# Side-chain replacements in a nanobody against a DUF4258 protein

The target was a DUF4258 domain-containing protein from Geodermatophilaceae.

Target sequence: MRIEILATARKHGVADDDILHALRNAVVDYPHQGDHELTMAVGPARNGVTMVEVGYLTSEDGLLVVIHAMRARRKYREGG

Starting nanobody, numbered sequentially along the chain: QWQLVESGGGLVQAGGSLRLSCTASGFTGRIAAMGWYRQTAGNEREWVAFIRIDGRTTYADSVKGRFTISRDNAKNTVYLQMNSLKPEDTAVYYCATLELEPGEVDEYWGQGTPVTVSS

Folding the sequences together gives this model.
């Protein structure tokens, strides 16, 4: 997997190695609602606790170009 | 009403094995992944292993090679086979499902099953 991380992806302070960890271990991915060429992935950072949301484009030659990364907002329900 | 029913926890000596199971029922959304977090007292829940609906698996580095997650598609059940257990694996293990909604991922967590690994 070839990955390039753009400066825009670093804007929210997620380290490059945490972005890579999240992509490699993504638990879900889906197309972005506003830009269907943009893929969103959610996976853990290296600490295993923080979940990171990563947005990337795939170039014609298969390079993943990461343009967005931030701590994922988590909505969860307990009890059942 | 949704349910996550966990079982298989308990007390085991170091080097031993346990198999956890979790059955999901009553979910109305599309389940994208199922898996396990674990938590020790005073700490946040940490990711252990997940299996995606497409069958792809992910593991925390601390459990790779020792734990195996699998799914029985017919029963909507996931299993965590935990081999070569260490005292550091002592935790409450929580089954979780992730439902994919437009623009949102919802997490659902079970009540947890305690695992104690004695030295």
């Amino acid at each position: 997997m070839r990955i390039e991380i753009l400066a825009t992806a670093r804007k929210h302070g997620v380290a490059d190695d945490d972005i890579l960890h999240a992509l490699r271990n993504a638990v879900v991915d889906y197309p972005h609602q506003g830009d269907h060429e943009l893929t969103m992935a959610v996976g853990p950072a290296r600490n295993g606790v923080t979940m990171v949301e990563v947005g990337y484009l795939t170039s014609e030659d298969g390079l993943l170009v990461v343009i967005h990364a931030m701590r994922a907002r988590r909505k969860y329900r307990e009890g059942g | 009403q949704w349910q996550l029913v966990e079982s298989g926890g308990g007390l085991v000596q170091a080097g031993g094995s346990l198999r956890l199971s979790c059955t999901a029922s009553g979910f109305t959304g599309r389940i994208a992944a199922m898996g396990w977090y674990r938590q020790t007292a005073g700490n946040e829940r940490e990711w252990v292993a997940f299996i995606r609906i497409d069958g792809r698996t992910t593991y925390a580095d601390s459990v790779k090679g020792r734990f195996t997650i699998s799914r029985d598609n017919a029963k909507n059940t996931v299993y965590l086979q935990m081999n070569s257990l260490k005292p550091e694996d002592t935790a409450v293990y929580y089954c979780a499902t992730l439902e994919l909604e437009p623009g949102e991922v919802d997490e659902y967590w079970g009540q947890g099953t305690p695992v104690t690994v004695s030295s």

All structures and binding outcomes described here were computed, and none came from an assay.

## Round 1: D106W/E107D

The predicted affinity of the D106W/E107D variant came out even with that of the starting design, which remained the incumbent. In the binder's CDR3, W106 exchanged a salt bridge to target R77 for packing against K75, Y76 and R77, perhaps a fair trade. Binder D107 kept the glutamate's contacts, including a salt bridge to target R74 and backbone hydrogen bonds to K75 and R77.

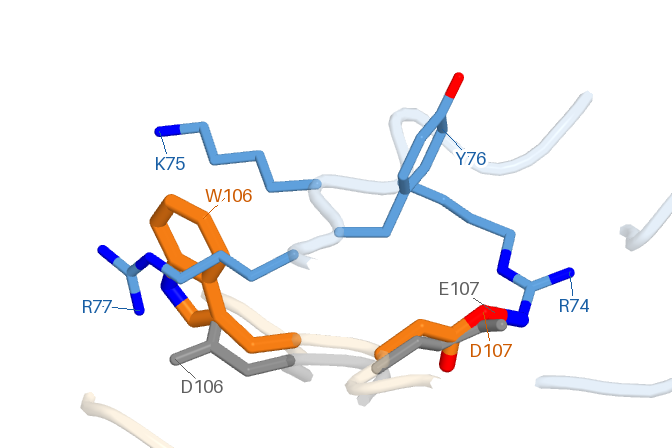
D106W/E107D beside target R74, K75, Y76 and R77, with old side chains gray, new ones orange and target residues blue. Throughout, dashed lines are the polar contacts of just the one model drawn; the discussion ignores those that don't recur across predictions.

## Round 2: A32L/E107D

The A32L/E107D variant was predicted to bind the target better and became the incumbent. In CDR1, alanine had touched only target V28, whereas the longer leucine also reached Y30. The pose shifted: binder D107 lacked the R74 salt bridge and paired its backbone with target R73 and K75. Framework Y37 gave up a hydrogen bond to target R74 and settled against V49 and M51. Broader hydrophobic contact plausibly helped, although neither replacement was tested alone.

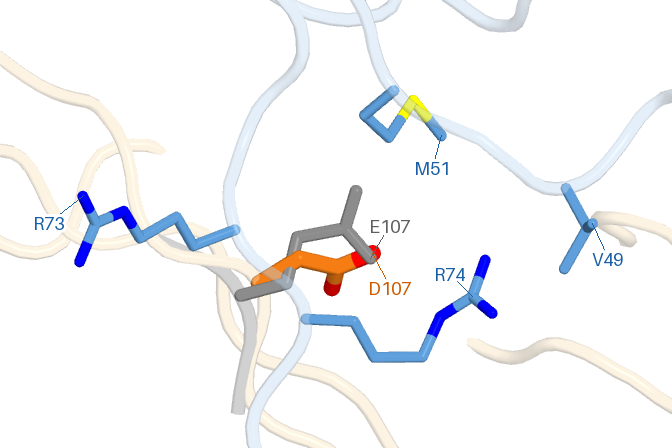
E107D near target V49, M51, R73 and R74, with the old binder laid onto the new pose.

## Round 3: V105I/D106S

Between the incumbent and the V105I/D106S variant, the better predicted binder was the incumbent. Its V105 lay against target V42, E53 and A72, with a backbone hydrogen bond to R73. Isoleucine kept these contacts and added target Y30. Serine at 106 reduced a salt bridge with target K75 to a hydrogen bond, though binder E104 gained a bridge to that lysine. Either crowding or the lost charge may have been responsible.

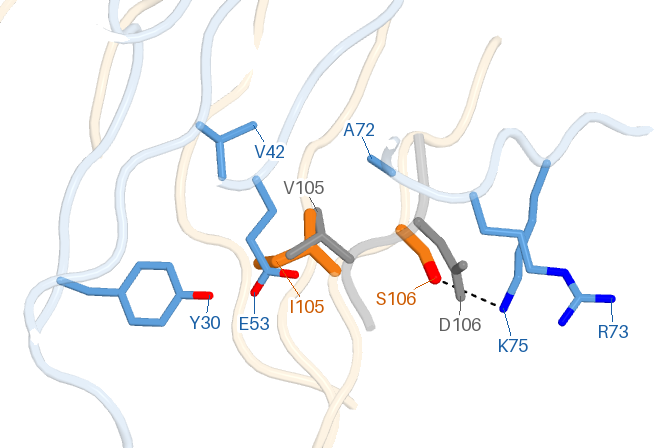
V105I/D106S with target Y30, V42, E53, A72, R73 and K75.

## Round 4: T58K

In the T58K variant, the modelled interaction was strengthened, and the replacement was carried forward. Threonine at this CDR2 position had contacted target V27, and lysine extended the contact to N25 at the end of a helix. No salt bridge appeared, so the benefit probably came from the reach of the longer side chain.

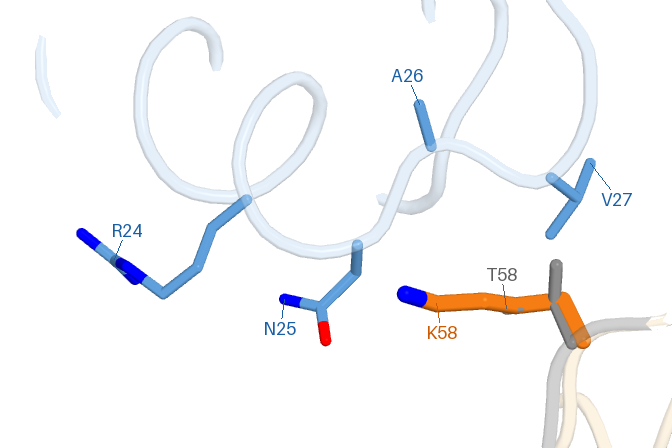
T58K beside target R24, N25, A26 and V27.

## Round 5: R52Q/E101L

Introducing R52Q/E101L raised the computed affinity, and this variant became the incumbent. In CDR2, R52 had touched target V28 and formed a salt bridge with D29. Glutamine lay against both V27 and V28, while binder R56 took over the bridge, so the loop gained packing without losing its charge pair. CDR3 position 101 made no persistent target contact before or after, but an indirect contribution could not be excluded.

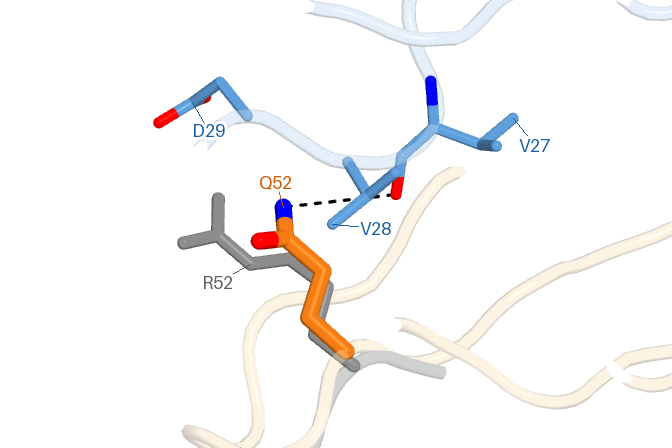
R52Q beside target V27, V28 and D29.

## Round 6: K58I/L98N

With K58I/L98N on the binder, predicted binding fell far below the incumbent's. Isoleucine at 58 still touched target N25 and V27. In CDR3, however, L98 had covered target V42 and M51, and asparagine met V28 instead. The pose shifted, and binder Y37 left target V49 and M51. A polar amide probably suited this hydrophobic patch poorly, though its effect was not isolated.

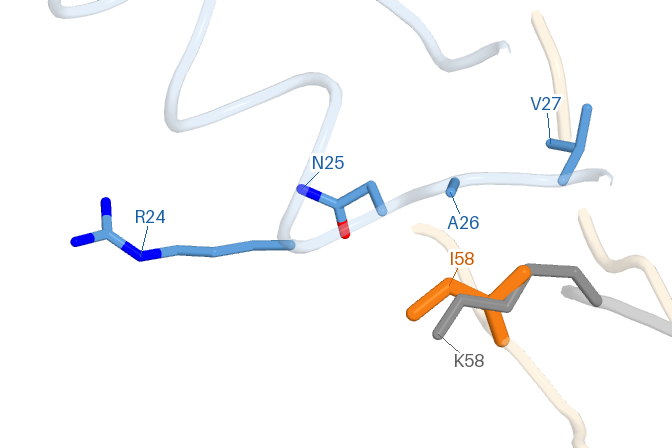
K58I beside target R24, N25, A26 and V27.

## Round 7: K58R

Set against the incumbent, the computed affinity of K58R came out level, so lysine stayed. Arginine preserved the packing with target N25 and V27 and added hydrogen bonds to the backbone of R24 and A26. These bonds may only have repaid the cost of displacing water and ordering a flexible side chain.

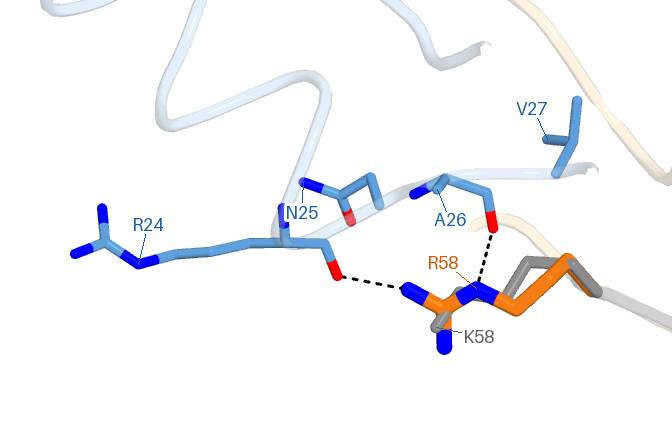
K58R beside target R24, N25, A26 and V27.

## Round 8: Q52L/R56N

The Q52L/R56N variant was predicted to bind far worse and was dropped. It could not be placed reliably on the target, so its contacts were unknown. The incumbent had used Q52 against target V27 and V28, and R56 against D29. Neutral asparagine could not have kept that salt bridge, which offered one possible explanation.

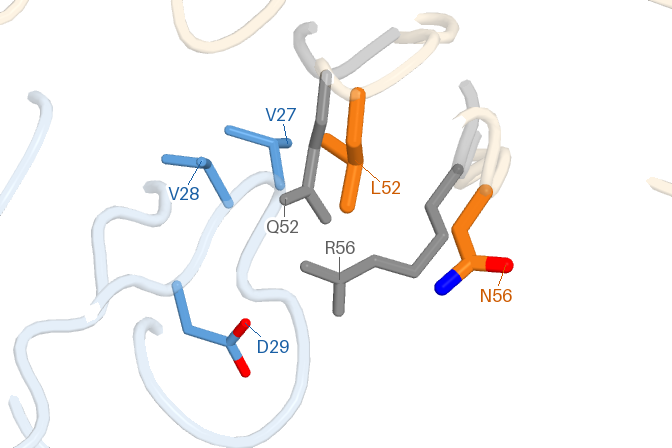
Q52L/R56N with target V27, V28 and D29.

## Round 9: D107Y

Of the incumbent and the D107Y variant, the incumbent was by far the better predicted binder. Tyrosine retained the backbone bonds to target R73 and K75 and added packing with M51, A72 and R74. Meanwhile, binder R45 lost target V49 and its hydrogen bond to Y76, and binder L98 lost M51. The ring apparently won its contacts by displacing more useful ones.

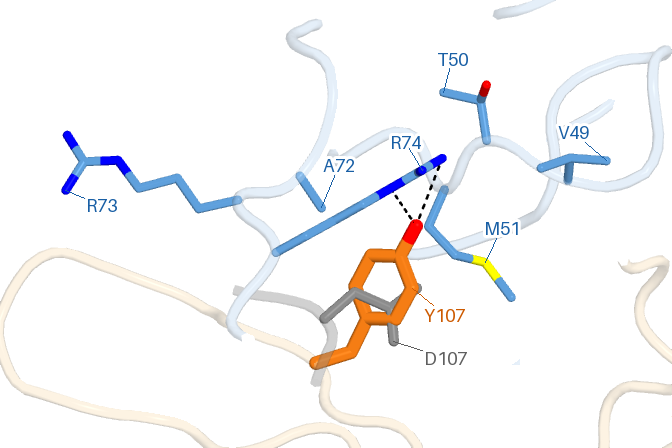
D107Y among target V49, M51, A72, R73 and R74.

## Round 10: Q52Y/R56E

In the Q52Y/R56E variant, the computed interaction was greatly weakened, and the incumbent stood. No dependable pose emerged to explain the result. Glutamate at binder position 56 would have put a like charge near target D29, and tyrosine may have been too bulky for glutamine's place against V27 and V28.

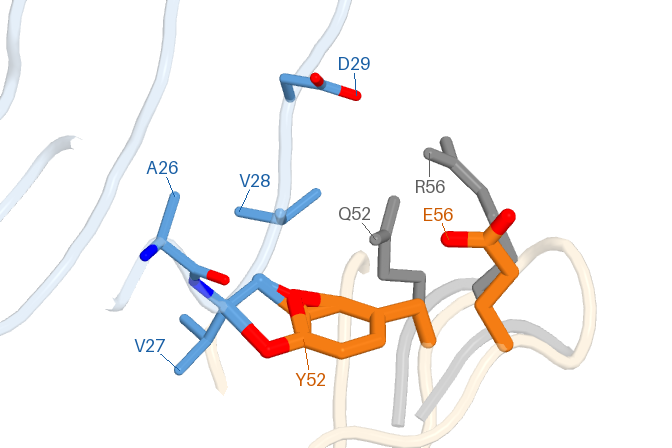
Q52Y/R56E with target A26, V27, V28 and D29.

## Round 11: E104A/D107F

Introducing E104A/D107F sharply lowered the predicted affinity, and neither replacement was kept. Binder E104 had formed a salt bridge with target R73, which alanine only grazed. Phenylalanine at 107 kept the backbone bonds and reached target M51, while binder R45 again lost V49 and Y76. The resemblance to D107Y suggested that the ring shared the blame with the missing charge.

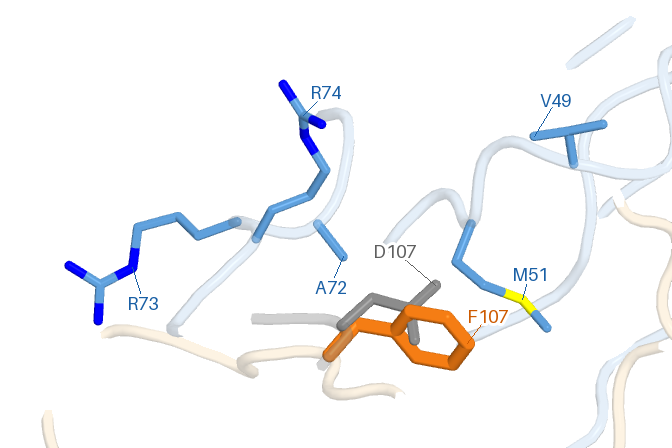
D107F among target V49, M51, A72, R73 and R74.

## Round 12: E104F/V105W

With E104F/V105W, expected binding was far down, and the incumbent was retained. The variant's position on the target was uncertain. Phenylalanine could not have replaced the salt bridge to target R73, and tryptophan may have overfilled the space that valine occupied among target V42, E53 and A72.

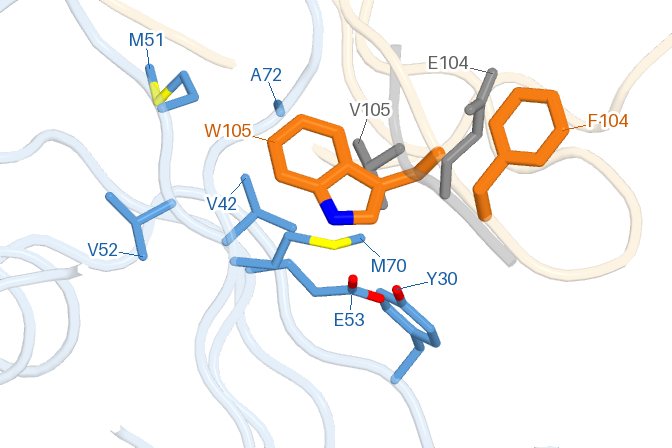
E104F/V105W laid onto the earlier design's pose, near target Y30, V42, M51, E53, M70 and A72.

## Round 13: K58N/D107E

The modelled affinity of K58N/D107E came out far behind the incumbent's. Binder N58 touched target N25 and bonded to the backbone of A26, but lost V27. Glutamate at 107 regained the salt bridge to target R74 and lost the backbone bonds to R73 and K75. The pose shifted, taking binder Y37 off target V49 and M51, and seemed partly to undo the rearrangement of round 2.

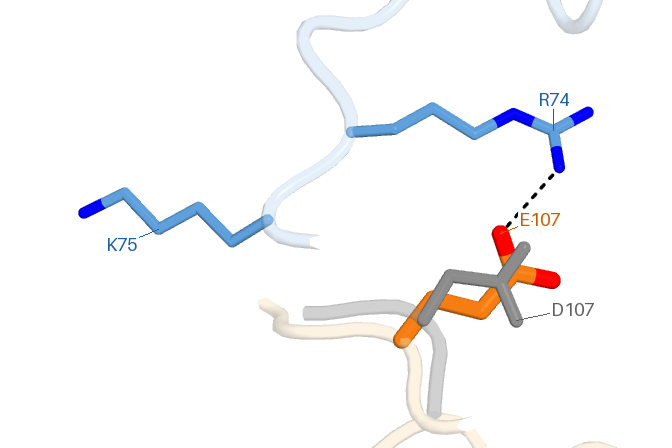
D107E near target R74 and K75, with the old binder laid onto the new pose.

## Round 14: K58E/D106Y

The K58E/D106Y variant was expected to bind much worse and was set aside. Binder E58 kept target V27 but no longer reached N25. Tyrosine at 106 rested against target R73 and K75 without aspartate's salt bridge to K75, and binder R45 lost its hydrogen bond to Y76. Either replacement could have caused the decline.

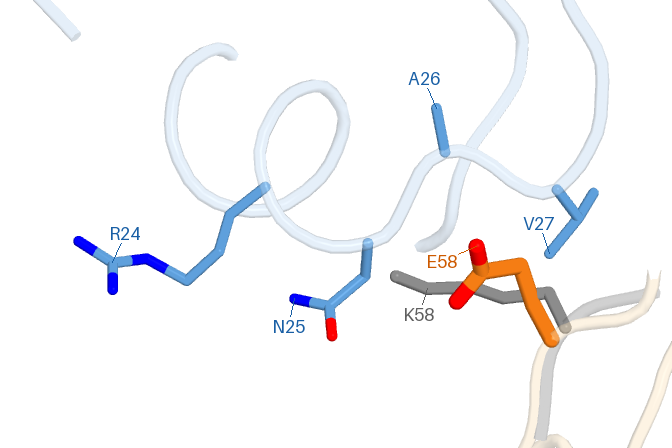
K58E beside target R24, N25, A26 and V27.

## Round 15: R30T/L32F

Between the incumbent and R30T/L32F, the predictions strongly favored the incumbent. Binder R30 had only brushed target Y30, and threonine made no lasting contact. Phenylalanine at 32 met target V28 and Y30 as leucine had, but binder L98 lost V42 and M51. The larger CDR1 side chain may have disturbed CDR3 packing.

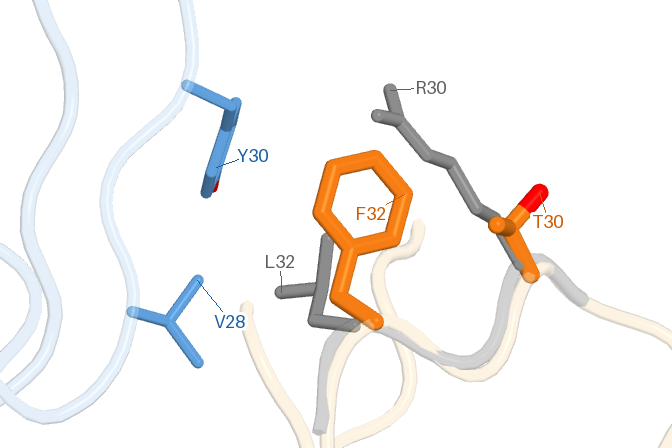
R30T/L32F beside target V28 and Y30.

## Round 16: F50I/V105D

In the F50I/V105D variant, the predicted interaction was severely weakened, and both replacements were discarded. No trustworthy pose was obtained. In the incumbent's CDR2, F50 had spanned target V27 and M51, which the smaller isoleucine might not have managed. Aspartate at 105 would have brought a negative charge against target V42 and the acidic E53.

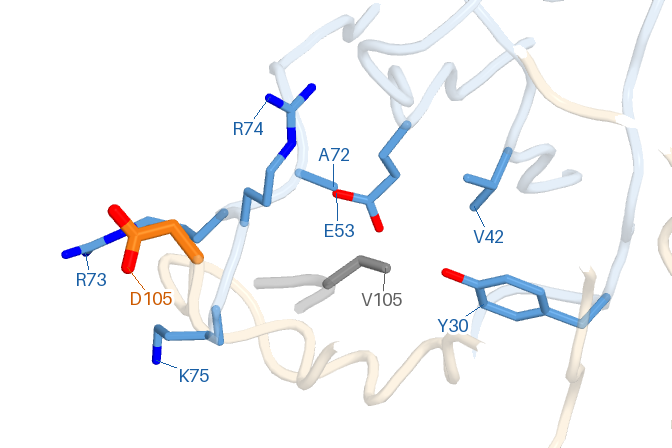
V105D laid onto the earlier design's pose, near target Y30, V42, E53, A72 and R73.

## Round 17: L100Y/Y108K

Introducing L100Y/Y108K into CDR3 lowered the computed affinity, leaving the incumbent in place. Binder position 100 still touched target Y30, position 108 still touched K75, and binder D107 even gained a salt bridge to R74. These contacts did not explain the loss, although repulsion between the new lysine and target K75 was possible.

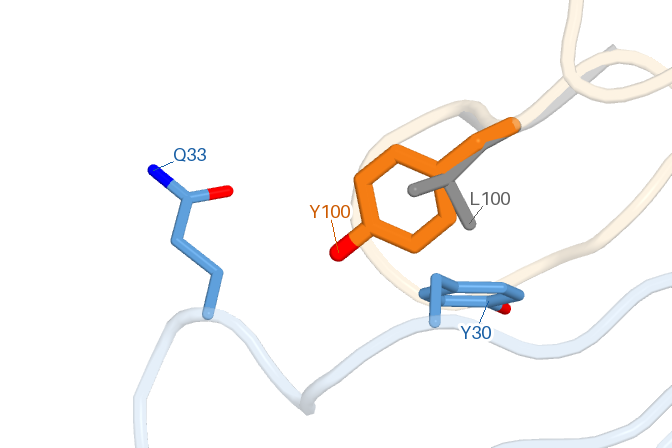
L100Y beside target Y30 and Q33.

## Round 18: D107E/Y108V

With D107E/Y108V, predicted binding dropped far below the incumbent's. Binder E107 kept the backbone bonds this time, touched target M51 and bridged to R74. However, binder R45 lost target V49, and binder V105 lost V42. Valine at 108 scarcely reached target K75, where tyrosine had rested. The lost packing seemingly outweighed the new charge pair.

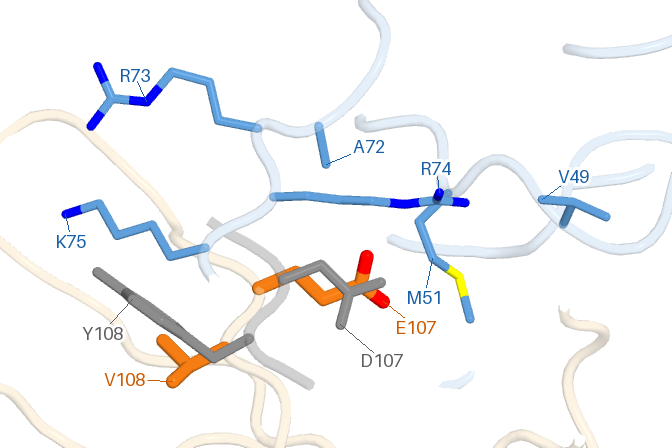
D107E/Y108V among target V49, M51, A72, R73, R74 and K75.

## The final design

The best design was the incumbent from round 5, carrying A32L/R52Q/T58K/E101L/E107D. It was predicted to bind far better than the starting nanobody, and its interface was modelled with confidence.

Final sequence: QWQLVESGGGLVQAGGSLRLSCTASGFTGRILAMGWYRQTAGNEREWVAFIQIDGRTKYADSVKGRFTISRDNAKNTVYLQMNSLKPEDTAVYYCATLELLPGEVDDYWGQGTPVTVSS

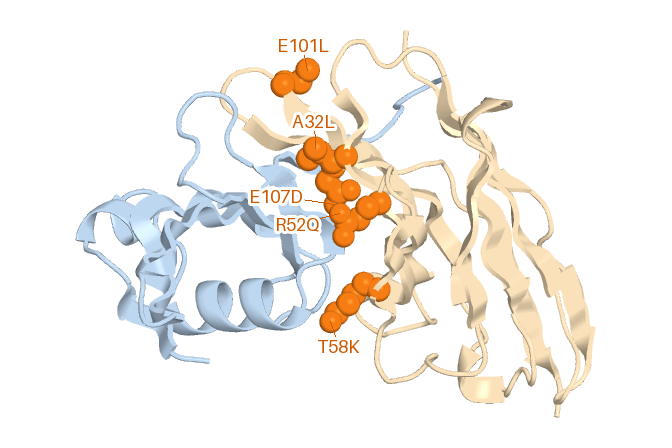
The final complex, with the target pale blue, the binder pale orange and side chains that differ from the start as orange spheres.

## What the target wanted from a binder

The predictions favored close-fitting, mostly hydrophobic cover of the target's strands. Binder L32, F50, Q52 and L100 covered the stretch containing target V27, V28 and Y30, while binder Y37, L98 and V105 covered the patch of V42, V49 and M51. Backbone hydrogen bonds joined binder V105, D107 and W109 to the target's R73–K75 strand, and binder W47 to target G48.

Around this core, the favored design paired binder R56 with target D29, E104 with R73, and D106 with K75. Binder position 58 did best with a long lysine or arginine, and position 107 with a short aspartate.

The predictions disfavored larger side chains at binder position 107 in the final pose, most clearly tyrosine. Evidence from paired replacements also argued against polar residues at 98 or 105, large rings at 32 or 105, and removal of the surrounding salt bridges. New contacts were generally a poor bargain when they cost neighboring residues their hold on the hydrophobic core.